A tryptophan near the target's N-terminus is the landmark of this site. It sits on a β-strand, close to a phenylalanine and a second tryptophan on other strands. The target is ubiquitinyl hydrolase 1 from Strongyloidea, possibly a single domain of it, and the binder is a 126-residue nanobody. All structures and effects reported here come from computational prediction, not from measurement.

Target sequence: MVVWFDGRLPVERIRFENLSAVIVNVPTCNYIPLWKGRHWYTILRQETGRFFNLDSKLNQPEEITDIVQYCRNLLSRTQDANQLFLVGKGDPSSFLHPE

Starting nanobody: EVQLVESGGGLVQPGGSLRLSCAASGRTSSIGLMAWFRQAPGQEREFVAGIIWSTGNLLYADSVRGRFTNSRDNSKNTLYLQMNSLRAEDTAVYYCAAEVPSELLVIDEAGGYDYWGQGTLVTVSS

Folding the sequences together gives this model.
């Protein structure tokens, strides 16, 4: 199951422990403003609870030690229009903490 | 209440093309996501393509990426699916679906969608 996260909500609402992965959409570098390209990459949550950035632009997977701060930084750059997609099993309501 | 009406289905040979349309009416301003699903006999409905209304992000199942193109006409509240290089396995009833946002938009599961069209049959056969 894949769900789009409304980036206007605090990232702290995400129950990262219930996810299998986070799919990220960001701008491609070096583009003219009128010719926007987008880049997709996956952050995988391992069974240990550790998150690894599997971006194809990286030489090798990189661990993300603070997933909350990482995602907060992504969404704080509002001009980039970064998007998060939450991947997991079960009911979508389990992907968020109650407000 | 949103009403969705699909059109454009039919019989086509392998390698051919079809263009599906989904006309939305009613409270269309509340739509957060519109998508195409398909269902072959004996199978569950599967996500094909979608568009997030607020961002314009286009989403595709891996099985159709590069062959199908989703687009919209905001002035007519119409979603289009251009299907190229059709294969026998694309044979299915194609459904248009819409989701009203809450805090999340469910992408790839039919159970997350609030409104459905009647379906249009696409048959790919020689």

Numbering runs sequentially along each chain and follows no antibody scheme. The landmark is target Trp4. At the start, the nanobody's CDR3 lies along that strand, with Leu105 and Ile107 forming backbone hydrogen bonds to target Trp4 and Val2, while CDR2 rests against target Trp4, Trp40 and Phe85. Each round makes substitutions in the incumbent, the best nanobody so far, and is compared with it.

## Round 1: positions 52 and 59

Ile52Lys/Leu59Glu, both in CDR2, is predicted to bind far more weakly. In the incumbent, Ile52 lies against target Trp4 and Phe85, and Leu59 against target Trp40 and Phe85. The variant has no reliable pose. Burying charges on this aromatic surface is probably costly, though the two substitutions cannot be judged separately.

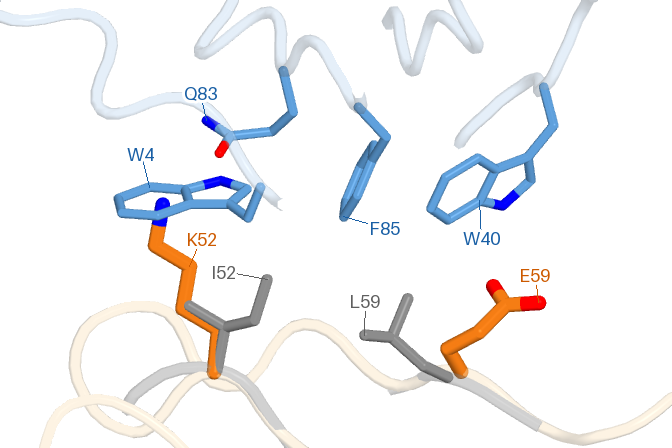
Ile52Lys/Leu59Glu laid onto the incumbent's pose near target Trp4, Trp40 and Phe85, with old side chains gray, new ones orange and target residues blue. Throughout, dashed lines are the polar contacts of just the one model drawn; the discussion ignores those that don't recur across predictions.

## Round 2: position 107

Ile107Val, in CDR3, is predicted to bind far more tightly and becomes the incumbent. Valine keeps the backbone bond and packing with target Val2 and adds contact with target Phe85, which Ile52 releases. Binder Glu103 gains a backbone bond to target Asp6 and no longer sits near the like charge of target Glu99. The smaller β-branched side chain may let the loop settle better along the strand.

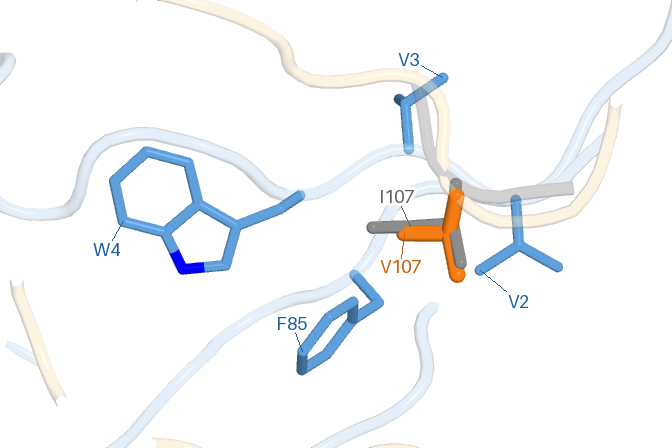
Ile107Val beside target Val2, Val3, Trp4 and Phe85.

## Round 3: position 54

With Ser54Ala in CDR2, the nanobody is predicted to bind far more weakly. Serine only grazes target Trp4, alanine makes no consistent contact, and binder Glu103 picks up packing with target Leu96. These contacts do not explain the loss; the hydroxyl may help shape CDR2.

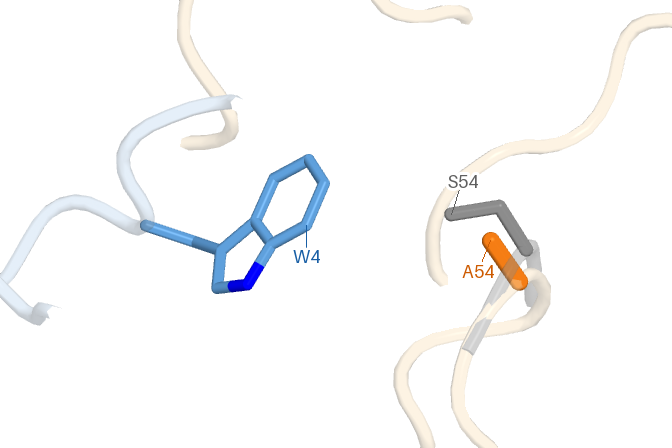
Ser54Ala near target Trp4.

## Round 4: positions 59 and 109

Leu59Ile/Glu109Arg gives much weaker predicted binding. Isoleucine holds target Phe85 but loses Trp40, while arginine in CDR3 touches target Met1 as glutamate did. Binder Glu103 also loses its backbone bond to target Asp6 and its packing with Leu9. Either the altered branching or the charge reversal could be responsible.

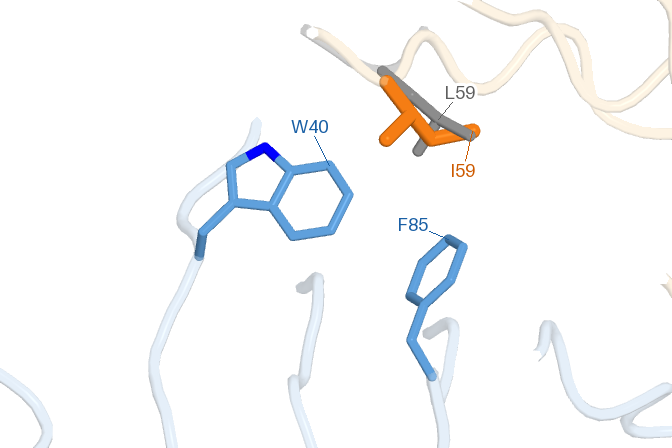
Leu59Ile with target Trp40 and Phe85.

## Round 5: positions 57 and 103

Asn57Leu/Glu103Pro is predicted to bind more tightly, and both substitutions carry forward. Position 57 trades a hydrogen bond to target Asn25 for packing against target Trp40, Gln83 and Phe85, a largely aromatic surface suited to leucine. Proline gives up the salt bridge to target Arg13 but keeps the Asp6 backbone bond and Leu9 contact, and may stiffen CDR3. The share of each is unknown.

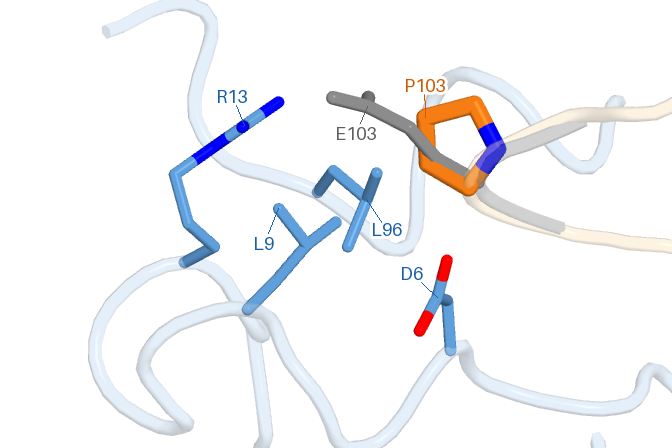
Glu103Pro among target Asp6, Leu9, Arg13 and Leu96.

## Round 6: positions 103 and 109

Pro103Lys/Glu109Leu is predicted to bind much more weakly. Lysine loses proline's hold on target Asp6 and Leu9, and position 109 leaves target Met1 to brush Val2. The pose shifts: binder Ser30, Leu33 and Ile52 find new contacts, but Leu57, Leu59 and Leu104 lose target Gln83, Trp40 and Phe5, respectively. The new arrangement appears to be poor compensation.

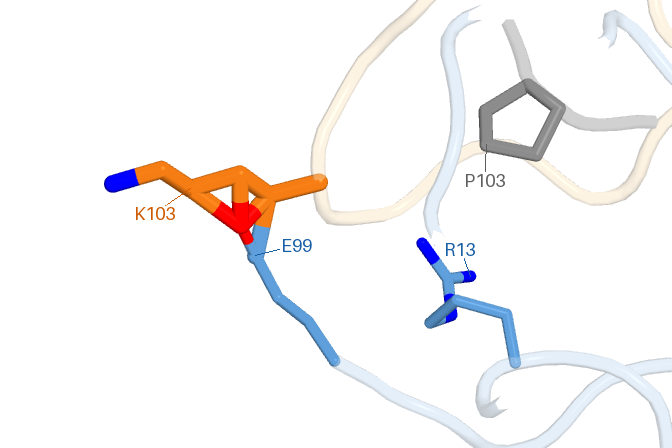
Pro103Lys near target Arg13 and Glu99, with the old binder laid onto the new pose.

## Round 7: positions 103 and 109

For Pro103Tyr/Glu109Trp, predicted binding is far weaker. No dependable pose emerges, so the fate of the contacts with target Asp6, Leu9 and Met1 cannot be read. Bulky aromatics at both ends of the paired CDR3 stretch may be hard to accommodate.

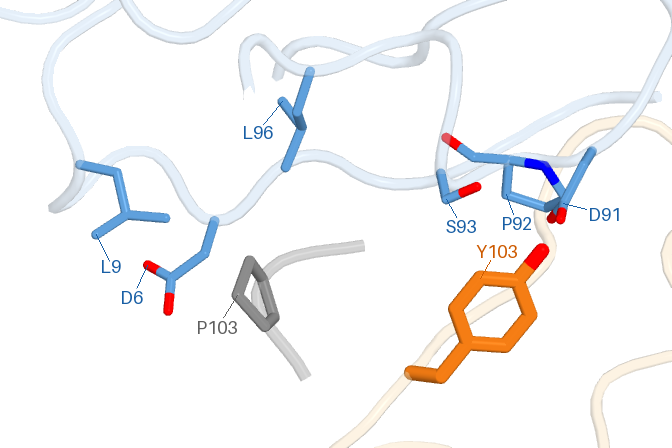
Pro103Tyr laid onto the incumbent's pose near target Asp6, Leu9, Pro92 and Leu96.

## Round 8: position 100

Val100Glu leaves predicted binding essentially unchanged and is not kept. Neither side chain at this CDR3 position makes lasting contact with the target, which probably explains why the added charge is tolerated.

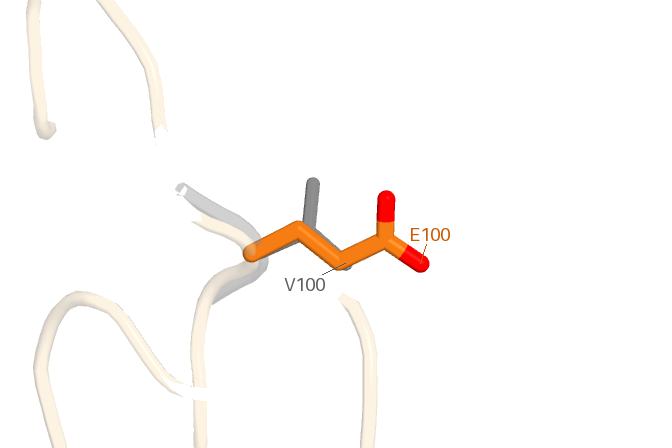
Val100Glu, with no target residue close enough to draw.

## Round 9: positions 58 and 100

Leu58Pro/Val100Glu is predicted to bind more tightly and becomes the incumbent. Leu58 had no stable target contact, whereas proline packs against Trp35 in a target loop. Binder Thr55 gains a backbone hydrogen bond to the same tryptophan, although Leu57 lets go of target Trp40. Glu100 still touches nothing and was neutral alone, so proline is the likely source of the gain, perhaps by setting the shape of CDR2.

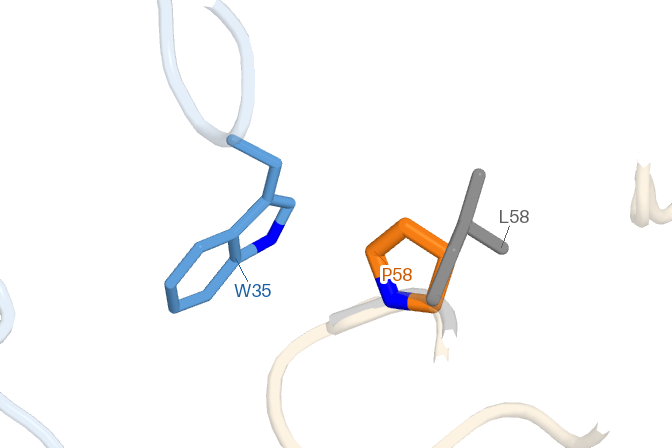
Leu58Pro beside target Trp35.

## Round 10: positions 56 and 103

Gly56Gln/Pro103Gly is predicted to bind about as tightly as the incumbent, which stays. Glutamine, like the glycine it replaces in CDR2, only skims target Trp35. Gly103 keeps the backbone bond to target Asp6 but loses Leu9, and binder Val106 loses target Val3. Unless the substitutions offset each other, the proline ring seems dispensable.

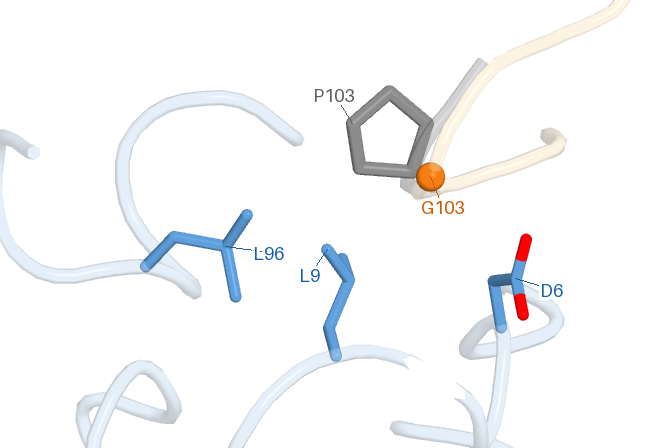
Pro103Gly with target Asp6, Leu9 and Leu96.

## Round 11: positions 57 and 103

Much weaker binding is predicted for Leu57Ile/Pro103Leu. Isoleucine keeps target Trp35 and Gln83 but swaps Phe85 for Trp40, while Leu103 retains proline's contacts. Binder Pro58 comes away from target Trp35, and Val106 from target Val3. Branching nearer the backbone may unsettle CDR2, but an effect of Leu103 cannot be excluded.

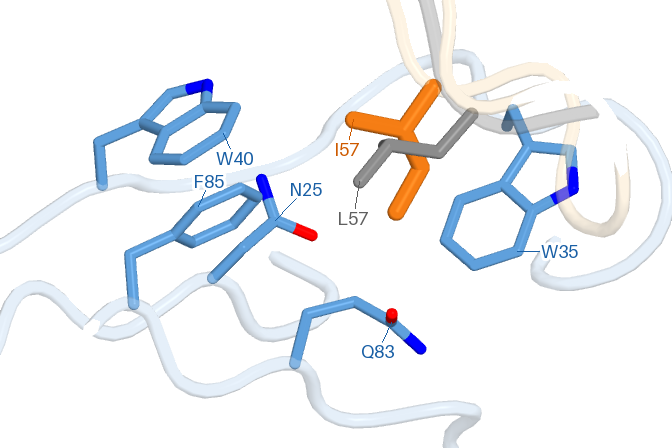
Leu57Ile among target Asn25, Trp35, Trp40, Gln83 and Phe85.

## Round 12: positions 105 and 109

Leu105Phe/Glu109Leu is predicted to bind more weakly. Phenylalanine preserves the backbone bond and packing with target Trp4, but Leu109 makes no regular contact. Binder Val107 loses its backbone bond to target Val2 and its contact with Phe85, and binder Asp108 loses target Met1. This end of the strand pairing appears to fray, through either substitution or both.

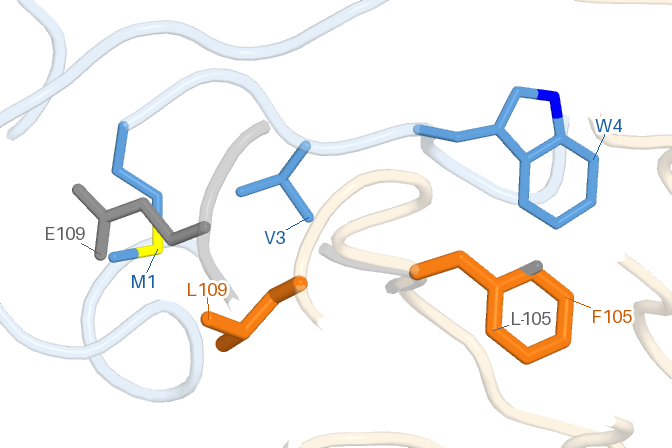
Leu105Phe/Glu109Leu along target Met1, Val3 and Trp4.

## Round 13: position 105

Leu105Ala alone is predicted to bind far more weakly. Alanine still bonds through its backbone to target Trp4 and still touches it, while binder Val106 loses target Val3. A methyl group covers much less of an indole ring than leucine does, which suggests that the backbone bond needs side-chain packing behind it.

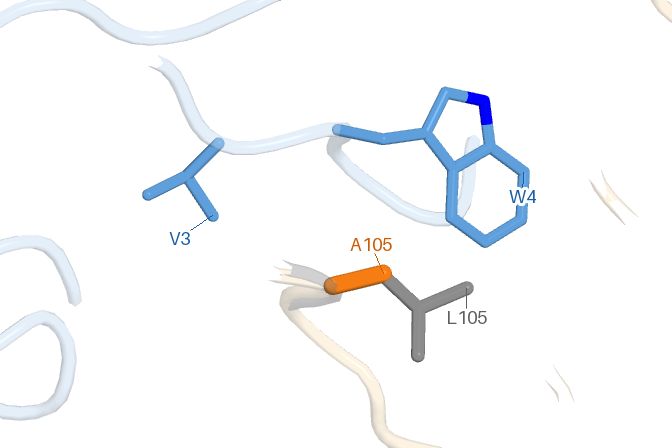
Leu105Ala next to target Val3 and Trp4.

## Round 14: positions 57 and 104

With Leu57Arg/Leu104Trp, predicted binding becomes far weaker. In the incumbent, Leu57 rests on target Trp35, Gln83 and Phe85, and Leu104 fills a hydrophobic pocket of target Val3, Phe5, Pro92, Phe95 and Leu96. The variant cannot be placed with confidence. A charge on the first surface or excess bulk in the second could account for this.

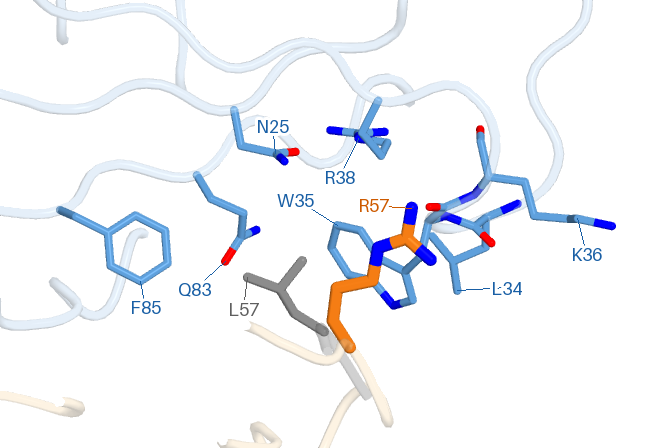
Leu57Arg laid onto the incumbent's pose near target Asn25, Trp35, Arg38, Gln83 and Phe85.

## Round 15: position 102

Ser102Lys makes little difference to predicted binding, so the incumbent stands. Both side chains at this CDR3 position have only glancing contact with target Trp4 and Asp6. Lysine forms no salt bridge with the aspartate and probably stays in solvent.

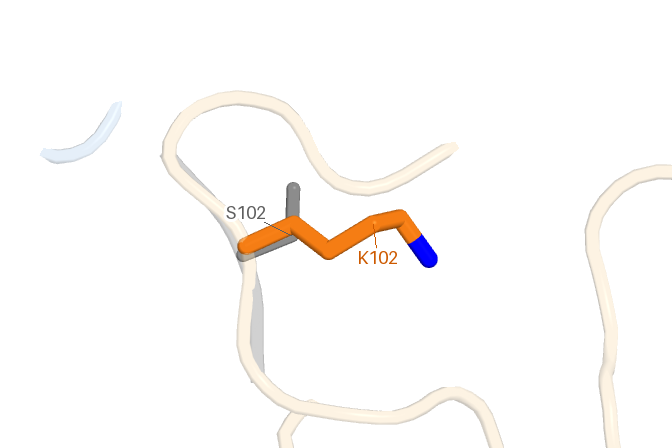
Ser102Lys, with no target residue close enough to draw.

## Round 16: positions 57 and 106

Leu57Tyr/Val106Pro is predicted to bind much more weakly. Leu57 had packed against target Trp35, Gln83 and Phe85, and Val106 against target Val3 and Pro92, but the variant yields no trustworthy pose. Proline may distort the middle of the paired strand, or tyrosine may crowd the CDR2 contact.

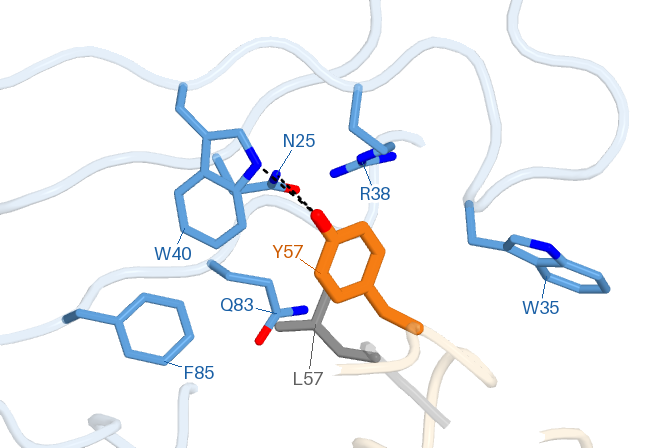
Leu57Tyr among target Asn25, Trp35, Trp40, Gln83 and Phe85.

## Round 17: position 104

Leu104Gly is predicted to bind far more weakly. Glycine leaves nothing to fill the pocket between target Val3, Phe5, Pro92, Phe95 and Leu96, and the pose becomes uncertain. Since this is the only substitution, it points to Leu104 as an anchor, though added backbone flexibility may contribute.

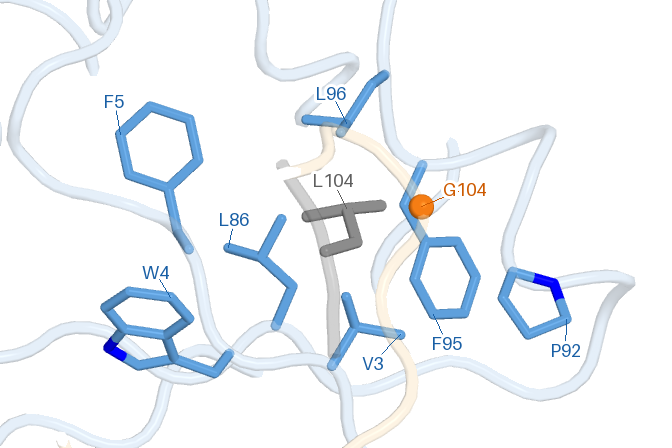
Leu104Gly at the pocket lined by target Val3, Phe5, Pro92, Phe95 and Leu96.

## Round 18: positions 105 and 108

Leu105Phe/Asp108Asn gives far weaker predicted binding. Phe105 again maintains the contacts with target Trp4. Asparagine keeps aspartate's packing and hydrogen bond with target Val2 but loses Met1. So small a change in contacts hardly explains the drop. Phe105 also appears in round 12, making it a suspect, but the lost charge may matter too.

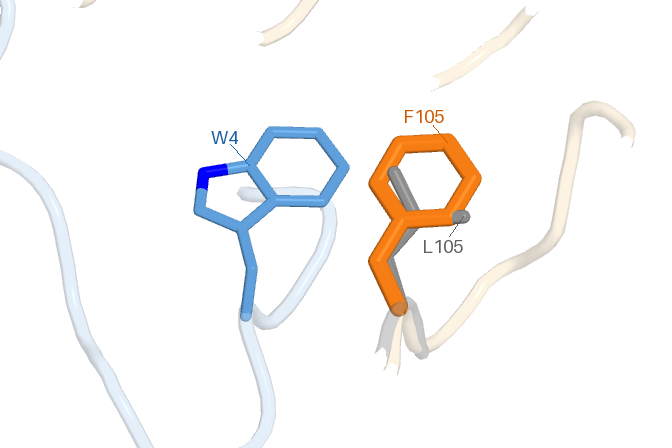
Leu105Phe against target Trp4.

## Round 19: position 104

Leu104Tyr is predicted to bind more weakly. Tyrosine keeps target Val3, Pro92 and Leu96 and adds Ser93, but loses Phe5 and Phe95; binder Val106 also loses target Val3. The longer, polar-tipped ring seems to fill the pocket only in part, at a smaller cost than leaving it empty.

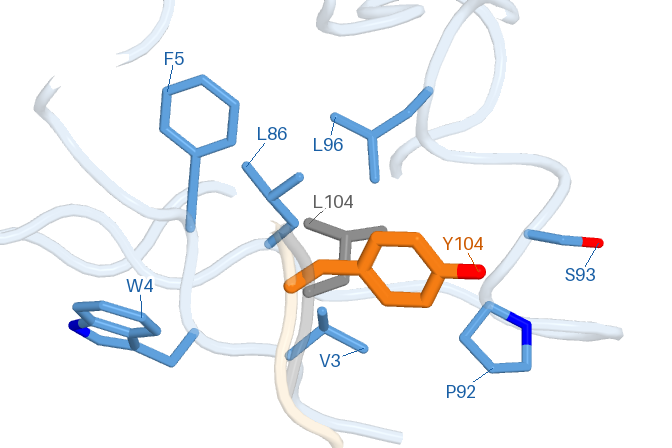
Leu104Tyr near target Val3, Phe5, Pro92, Ser93 and Leu96.

## The final design

The best design is the incumbent from round 9, carrying Asn57Leu/Leu58Pro/Val100Glu/Glu103Pro/Ile107Val. It is predicted to bind far more tightly than the starting nanobody, with a confidently modelled interface.

Final nanobody: EVQLVESGGGLVQPGGSLRLSCAASGRTSSIGLMAWFRQAPGQEREFVAGIIWSTGLPLYADSVRGRFTNSRDNSKNTLYLQMNSLRAEDTAVYYCAAEEPSPLLVVDEAGGYDYWGQGTLVTVSS

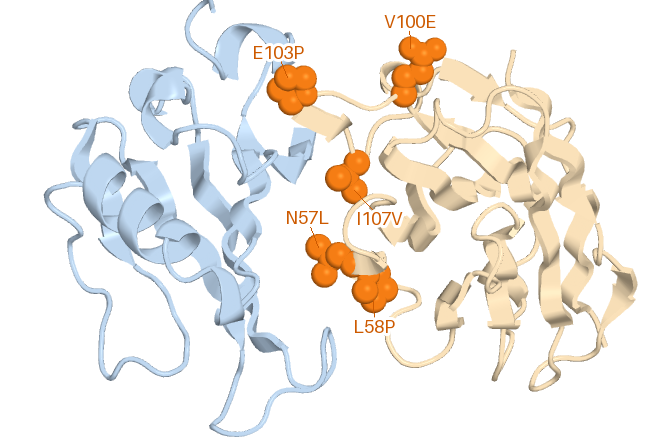
The whole final complex, with the target pale blue, the binder pale orange and side chains that differ from the start as orange spheres.

## What this target wants

The predictions favor a CDR3 that pairs with the target's N-terminal strand, with backbone bonds from binder positions 103, 105 and 107 to target Asp6, Trp4 and Val2. Medium-sized aliphatic side chains support that pairing: Leu104 in the hydrophobic pocket, Leu105 on target Trp4, and valine in preference to isoleucine at 107. Binder Val106, Asp108 and Glu109 complete the stretch, and every variant altering them is predicted to bind more weakly, though always with a second substitution present.

In CDR2, the predictions favor nonpolar Ile52, Leu57, Pro58 and Leu59 across target Trp4, Trp35, Trp40 and Phe85, along with Ser54. Binder positions 100 and 102 tolerate charge, and 103 appears to accept proline or glycine.

The clearest things to avoid are glycine or tyrosine at 104 and alanine at 105 or 54. On the less certain evidence of paired substitutions, the predictions also disfavor charges on the aromatic surface, isoleucine at 57 or 59, phenylalanine at 105, proline at 106 and large side chains at 103.